# Mutating a nanobody against a Deefgea DUF2384 protein

The target is a DUF2384 domain-containing protein from Deefgea.

Target sequence: MLKMHELLNAAPLSQISYIRLGLLAQEAVSISVQYQISLSDIARVLHIPLRSLQYLVRQEQELSAVTSERLFRLARVASYASCIYGDLITTGNWLTRPNSVLNQMTPLSLLDTAYGGQEVERILRSIEYGLPV

Starting nanobody: QVQLVETGGGLVQAGGSLRLSCATSGFTSVIYRSGWYRQAPGKERELVASIILGSSTEYADSVKGRFTISRDNAKNTISLEMNSLKPDDTAVYYCNILIVDDRPTPNWGQGTQVTVSS

Predicted complex (target, then binder):
């Protein structure tokens, strides 16, 4: 079983294979603890009810491929943001706070789609290089 | 109401063994981290051993090879097997769980005294 931080550093074809097989639901709990993001907020990004996520974690079960891809996107964007901000708690705060560039949506709330993820990454690149957003 | 009750502490001779047990109850949420911590007089509380999500274990360098943490999900207990005990292991031992209902929430037991005589 590959932990999320190892998966983030794996070759792209390995990442694809693990996502298709399904990530362990417990990885969502690990992200919740790492970034201090509520499990309900994570469940919203995953498009599953909080109680369903809790059940899968208790049963030590995998997420579906679609849900796994959403979790991986969250983890990847959070990892990138943490490199910019330098600590996990600041990253979690940034992800969960309304953002004026996003019309008061939270960056986290956009990570349920690939296009939302691209927009959040664009903003992070602008911050990283000191560009106007 | 989350409750953690430690048992198994006591007085033991150097080189001896003890088994600590922590009964956990009062929650339906996921336990992210289960652990044993200790605090000797005049010292900071320190990690002894932990289990993250039932698979990843971590031990303080001072106890590696001598102590073993385990968790029994069916009985909701966290155990610490302590072998080859030394006087330096004398401390109050605390059980801790970090549960995640919605947000991570740490919960501590009352502690149990372990005294190792030379």
């Amino acid at each position: 079983m590959l932990k999320m931080h190892e998966l983030l550093n794996a070759a792209p074809l390995s990442q694809i294979s693990y996502i298709r097989l399904g990530l362990l639901a417990q990885e969502a709990v690990s992200i919740s603890v790492q970034y201090q993001i509520s499990l309900s907020d994570i469940a919203r990004v995953l498009h599953i009810p909080l109680r369903s996520l809790q059940y899968l974690v208790r049963q030590e079960q995998e997420l579906s491929a679609v849900t796994s891809e959403r979790l991986f996107r969250l983890a990847r964007v959070a990892s990138y943001a943490s490199c910019i901000y330098g600590d996990l708690i600041t990253t979690g705060n940034w992800l969960t706070r309304p953002n004026s560039v996003l019309n008061q949506m939270t960056p986290l709330s956009l990570l349920d789609t690939a296009y939302g993820g691209q927009e959040v990454e664009r903003i992070l690149r602008s911050i990283e290089y000191g560009l106007p957003v | 109401q989350v409750q953690l009750v430690e048992t198994g502490g006591g007085l033991v001779q150097a080189g001896g063994s003890l088994r600590l047990s922590c009964a956990t109850s009062g929650f339906t949420s996921v336990i992210y981290r289960s652990g044993w911590y200790r605090q000797a007089p005049g010292k900071e509380r320190e990690l002894v051993a932990s289990i993250i999500l039932g698979s990843s274990t971590e031990y303080a360098d001072s106890v590696k090879g001598r102590f073993t943490i385990s968790r029994d999900n069916a009985k909701n207990t966290i155990s610490l097997e302590m072998n080859s005990l030394k006087p330096d292991d004398t401390a109050v031992y605390y059980c801790n769980i970090l549960i995640v209902d919605d947000r991570p929430t740490p919960n501590w037991g009352q502690g149990t005294q372990v005294t190792v005589s030379s």

Every structure and binding effect here is a model prediction, and experiments might show something different.

1. The first candidate makes two mutations in the starting nanobody, Y32E and D101S (numbering runs sequentially along each chain). Y32, in CDR1, rests against target V29, S30 and V33, while D101, in CDR3, hydrogen-bonds to target Q54. Taken together, the mutations are predicted to make binding far weaker. No reliable bound arrangement emerges, so there are no new contacts to read. Putting a charge where an aromatic ring covered valines is a plausible cause, though the two mutations are not separated. The starting design remains the template, the best design so far on which each candidate is built.

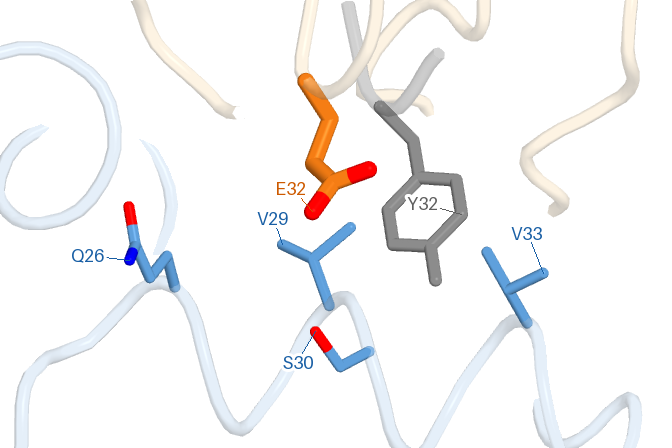
Y32E is shown near target Q26, V29, S30 and V33, with the old side chain gray, the new one orange and target residues blue. The close-ups each come from a single predicted structure, whose polar contacts are dashed; a bond that most other predictions lack is treated as absent in the text.

2. Next come R33Q and L98I. The nanobody's R33, in CDR1, has no lasting contact with the target, and its L98, in CDR3, leans on target V33. In the model, this variant looks like a better binder than the template. Q33 stays off the target and I98 still meets the same valine. Nearby, nanobody V100 trades target L39 for V57, P104 gains target V29 and L39, and V30 loses target V57. Isoleucine branches closer to the backbone and may reseat CDR3, but either mutation could be responsible. Both are carried forward.

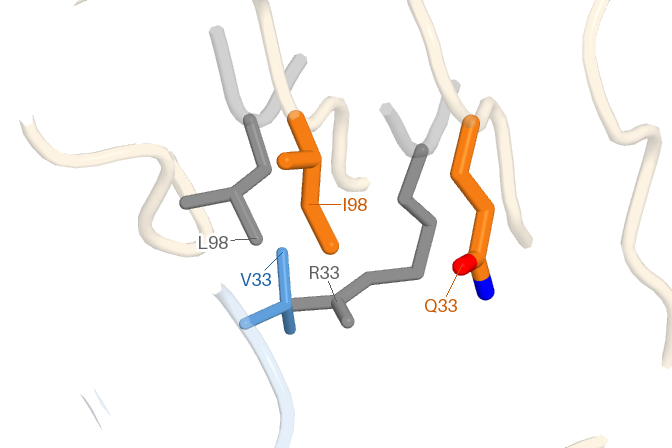
L98I and R33Q are shown with target V33.

3. D102L replaces a CDR3 aspartate that pairs backbone to backbone with target L39 and hydrogen-bonds to both the backbone and side chain of target S40. Predicted affinity turns out far lower. Leucine only grazes target S38, the hydrogen bonds disappear, and the nanobody shifts, taking I98 off target V33. The carboxylate probably anchors the loop in a way that a hydrocarbon side chain cannot. D102 stays.

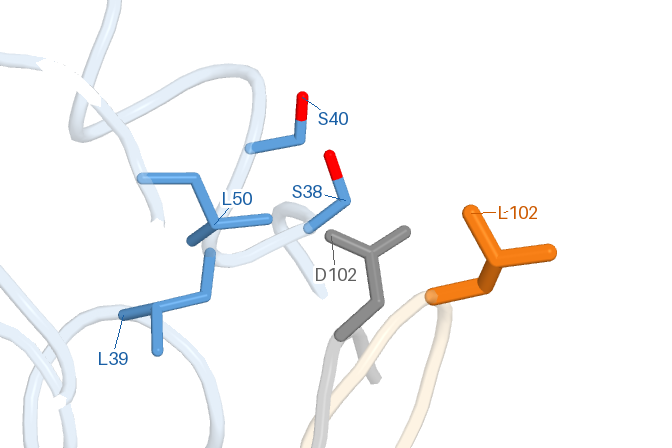
D102L is shown among target S38, L39, S40 and L50.

4. I52V and S55I both fall in CDR2, where I52 brushes target Q26 and S55 has no stable partner. By prediction, this pair may well bind less tightly than the template. Neither new residue holds a target contact. Farther away, nanobody P104 leaves target V29 and L39, and V100 swings from target V57 back to L39. The cost may therefore be indirect, through looser CDR3 packing. Both mutations are dropped.

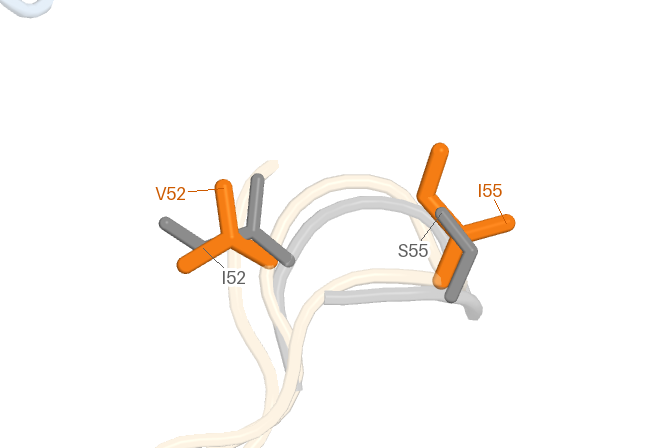
I52V and S55I are shown with the old binder laid onto the new pose and no target residue close enough to draw.

5. D101T changes a CDR3 aspartate that, in the current template, only skims target L39 and Q54. The modelled variant looks like a better binder and becomes the template. Threonine merely brushes target L39, and nanobody V100 loses target V57, so the contacts do not explain the gain. Since aspartate appears dispensable here, suspicion for the first candidate leans toward Y32E, although serine need not behave like threonine.

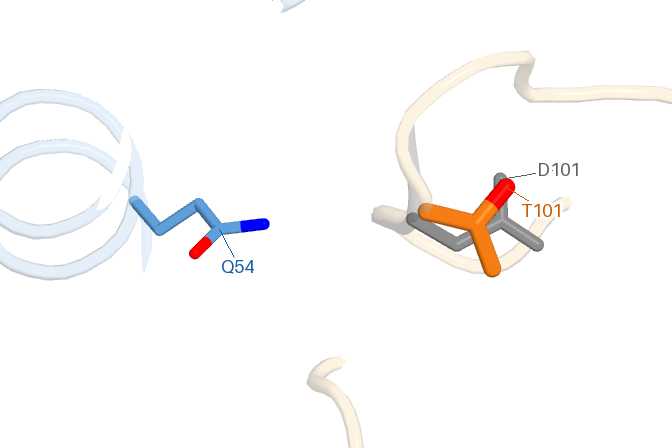
D101T is shown beside target Q54.

6. S55H puts a ring in place of a CDR2 serine that now lies just within reach of target E60. Computed affinity turns out essentially unchanged. Histidine does form a hydrogen bond to that glutamate, but an exposed bond may only repay the cost of displacing water from both partners. The template keeps S55.

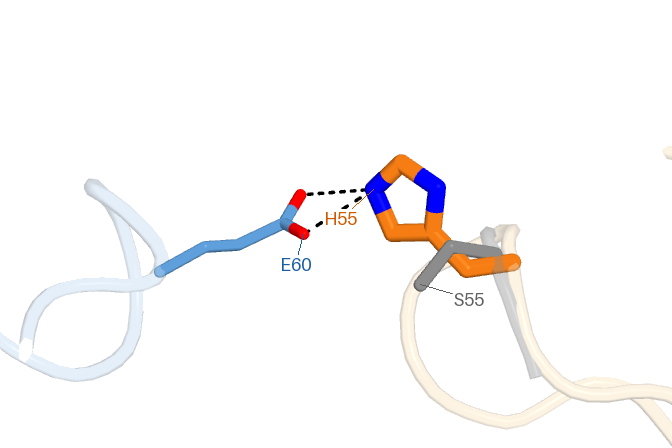
S55H is shown beside target E60.

7. L53Q alters a CDR2 leucine that sits against target Q26, V57 and E60. Taken alone, this mutation is expected to leave binding about as tight as the template's. Glutamine keeps target V57 and E60 but lets go of Q26. Its methylene groups may supply enough packing to stand in for leucine. The mutation is not kept.

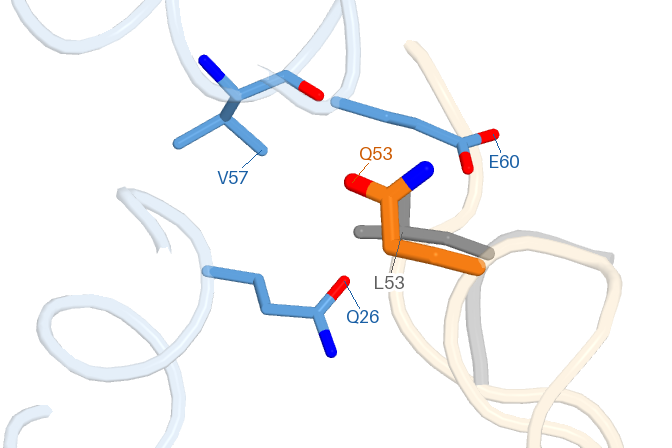
L53Q is shown with target Q26, V57 and E60.

8. I98L restores the original leucine at the CDR3 position facing target V33, leaving the nanobody's Q33 in place. This variant looks like a worse binder in the model. Leucine still reaches the valine, but nanobody Y32 loses target S30. Because the two side chains are isomers, shape is the likely difference, and the result suggests that L98I contributed to the second candidate's gain. I98 stays.

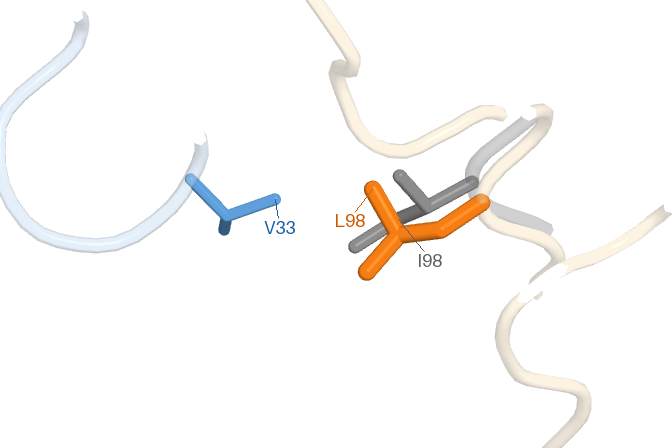
I98L is shown against target V33.

9. L53M returns to the CDR2 leucine that touches target Q26, V57 and E60. Predicted affinity turns out higher. Methionine holds target Q26 and V57 while giving up E60. Elsewhere, nanobody S56 gains a hydrogen bond to target K3, and V100 regains target V57. A side chain that is both flexible and nonpolar may settle here better than branched leucine or polar glutamine. This candidate becomes the template.

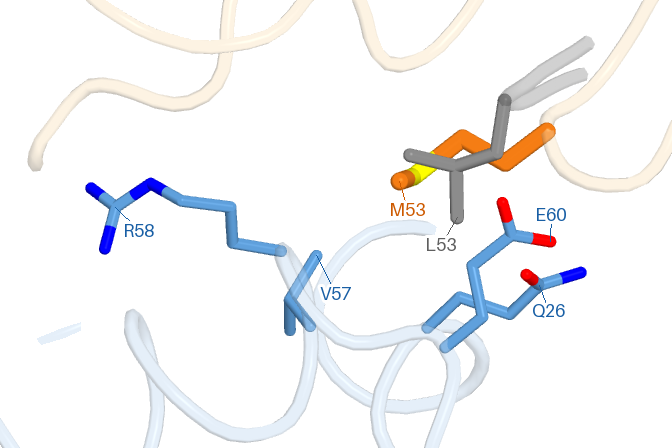
L53M is shown among target Q26, V57, R58 and E60.

10. M53L is paired with T105S. The nanobody's M53 lies against target Q26 and V57, while T105, in CDR3, makes no persistent contact. The model suggests that this variant may well bind less tightly than the template. L53 touches target Q26 and E60, S105 finds no partner, and both nanobody positions 53 and 100 lose target V57. Removing methionine is the likelier cause, given the previous candidate, though T105S may contribute. Neither is kept.

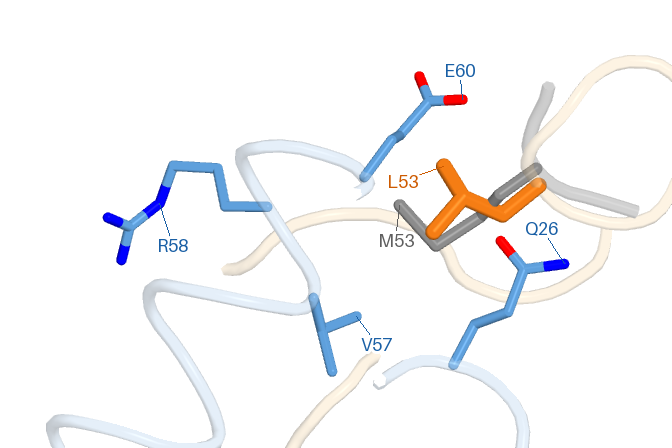
M53L is shown with target Q26, V57, R58 and E60.

11. E58T removes a negative charge from a CDR2 position with no steady hold on the target. In the prediction, it looks like neither a better nor a worse binder. Threonine lightly touches target K3, and nanobody M53 picks up target E60. Position 58 seems too peripheral for this swap to matter, and the template is unchanged.

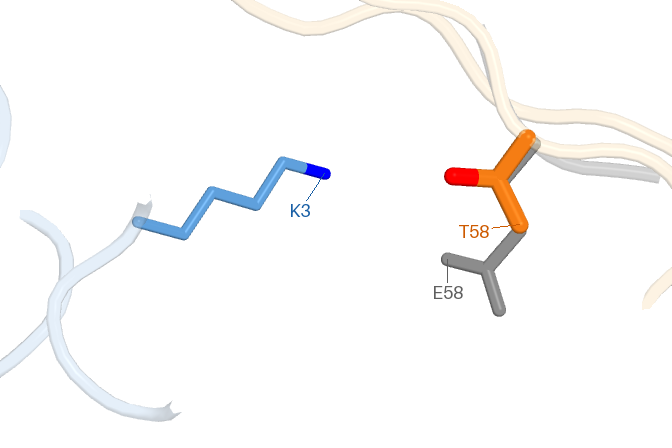
E58T is shown near target K3.

12. I98L is tried again, now alongside M53, with the nanobody's isoleucine still resting on target V33. Modelled affinity turns out lower. Leucine keeps that contact, but nanobody V100 loses target V57, and P104 loses target V29 and S32. In both backgrounds the losses fall on other residues, which suggests that isoleucine helps position its neighbours. I98 is retained.

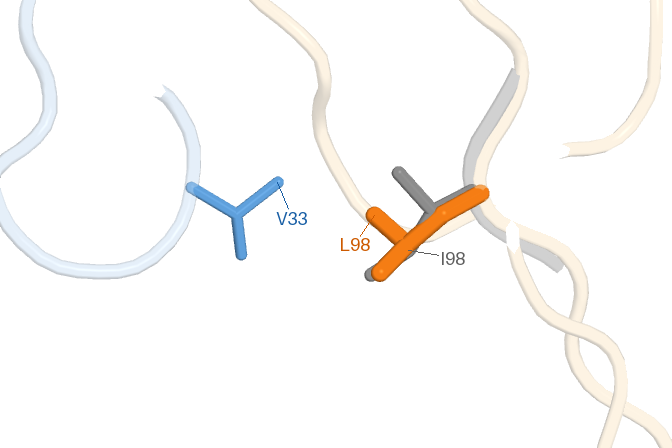
I98L is shown next to target V33.

13. This candidate combines V30I and M53L. V30, in CDR1, leans on target R58, and M53 on target Q26 and V57. Together, the mutations are predicted to loosen binding relative to the template. The larger I30 reaches target V57 as well as R58, while L53 keeps only target Q26. The extra CDR1 contact may fail to make up for losing methionine, but the effect of V30I alone is unknown. Both are set aside.

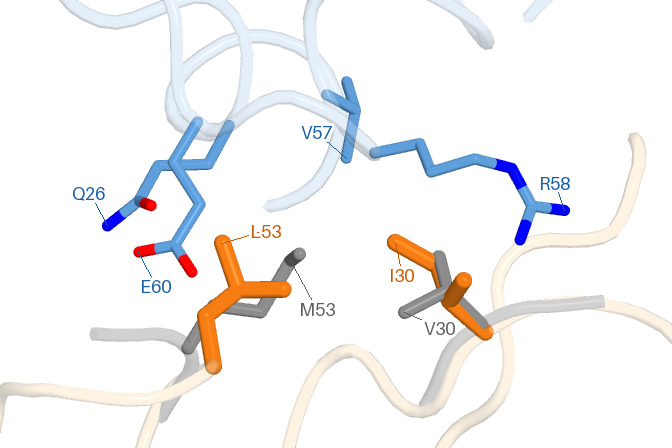
M53L and V30I are shown with target Q26, V57, R58 and E60.

14. S56E places a negative charge where a CDR2 serine hydrogen-bonds to target K3. The computed variant looks like no better and no worse a binder than the template. Glutamate lies along the lysine and forms a salt bridge with it, and nanobody M53 adds target E60. The attraction may be offset by the cost of desolvating and ordering long, charged side chains. S56 stays.

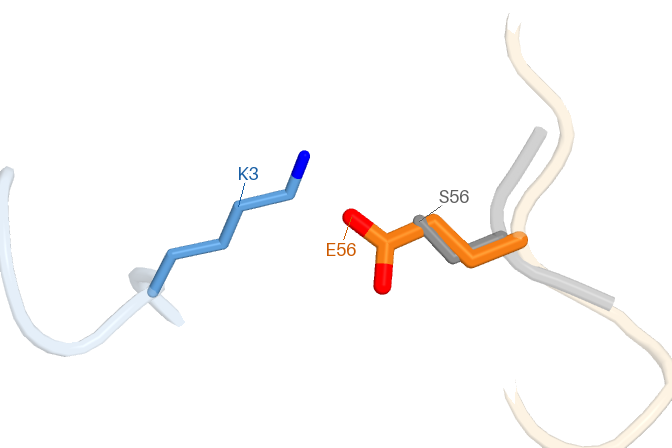
S56E is shown beside target K3.

15. M53L now comes with I99V. The nanobody's M53 contacts target Q26 and V57, whereas I99, in CDR3, has no consistent target partner. Expected affinity turns out lower. L53 exchanges target V57 for E60, V99 stays out of contact, and nanobody S56 loses its bond to target K3. I99V is not isolated, but every pair that restores leucine at 53 fares worse, pointing to the shared mutation. Neither change is adopted.

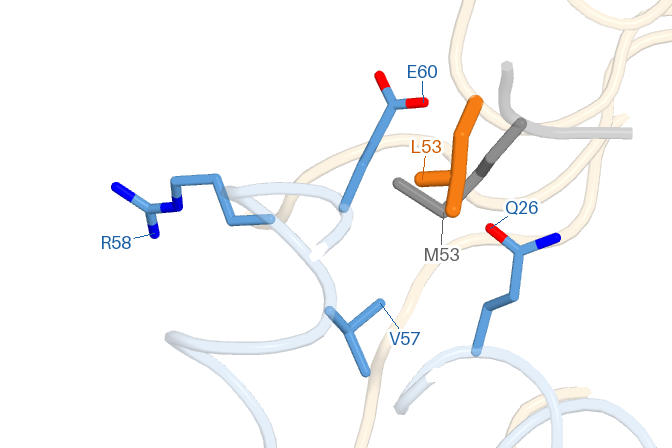
M53L is shown near target Q26, V57, R58 and E60.

The best design overall is candidate 9, which carries R33Q, L53M, L98I and D101T. It is predicted to bind far better than the starting nanobody, and its interface is modelled with confidence.

Final nanobody: QVQLVETGGGLVQAGGSLRLSCATSGFTSVIYQSGWYRQAPGKERELVASIIMGSSTEYADSVKGRFTISRDNAKNTISLEMNSLKPDDTAVYYCNIIIVTDRPTPNWGQGTQVTVSS

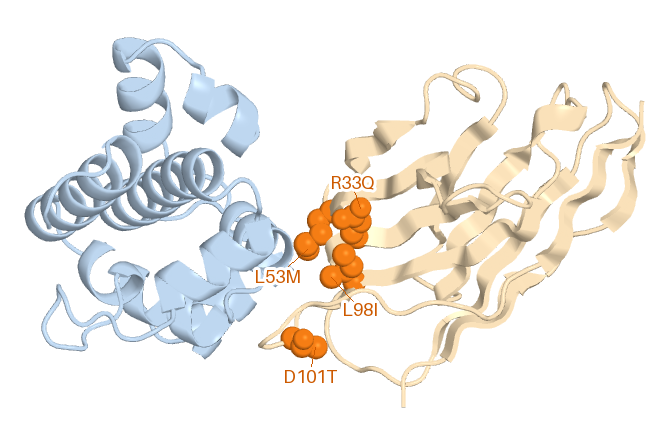
The whole final complex is shown with the target pale blue, the binder pale orange and the side chains that differ from the start as orange spheres.

Against this target, the predictions favor nonpolar packing beside a polar anchor. Nanobody Y32, I98, V100 and P104 cover the helical patch around target V29 and V33, with isoleucine preferred over leucine at 98. Flexible, nonpolar methionine at 53 spans target Q26 and V57. Aspartate at 102 supplies the anchor at target L39 and S40, and threonine is favored over aspartate next door at 101.

The predictions argue against leucine at nanobody position 102, against returning to it at 53 or 98 and, less certainly, against replacing the ring at 32 with a charge. New polar pairings with target E60 or K3 are tolerated but bring no clear gain in predicted affinity.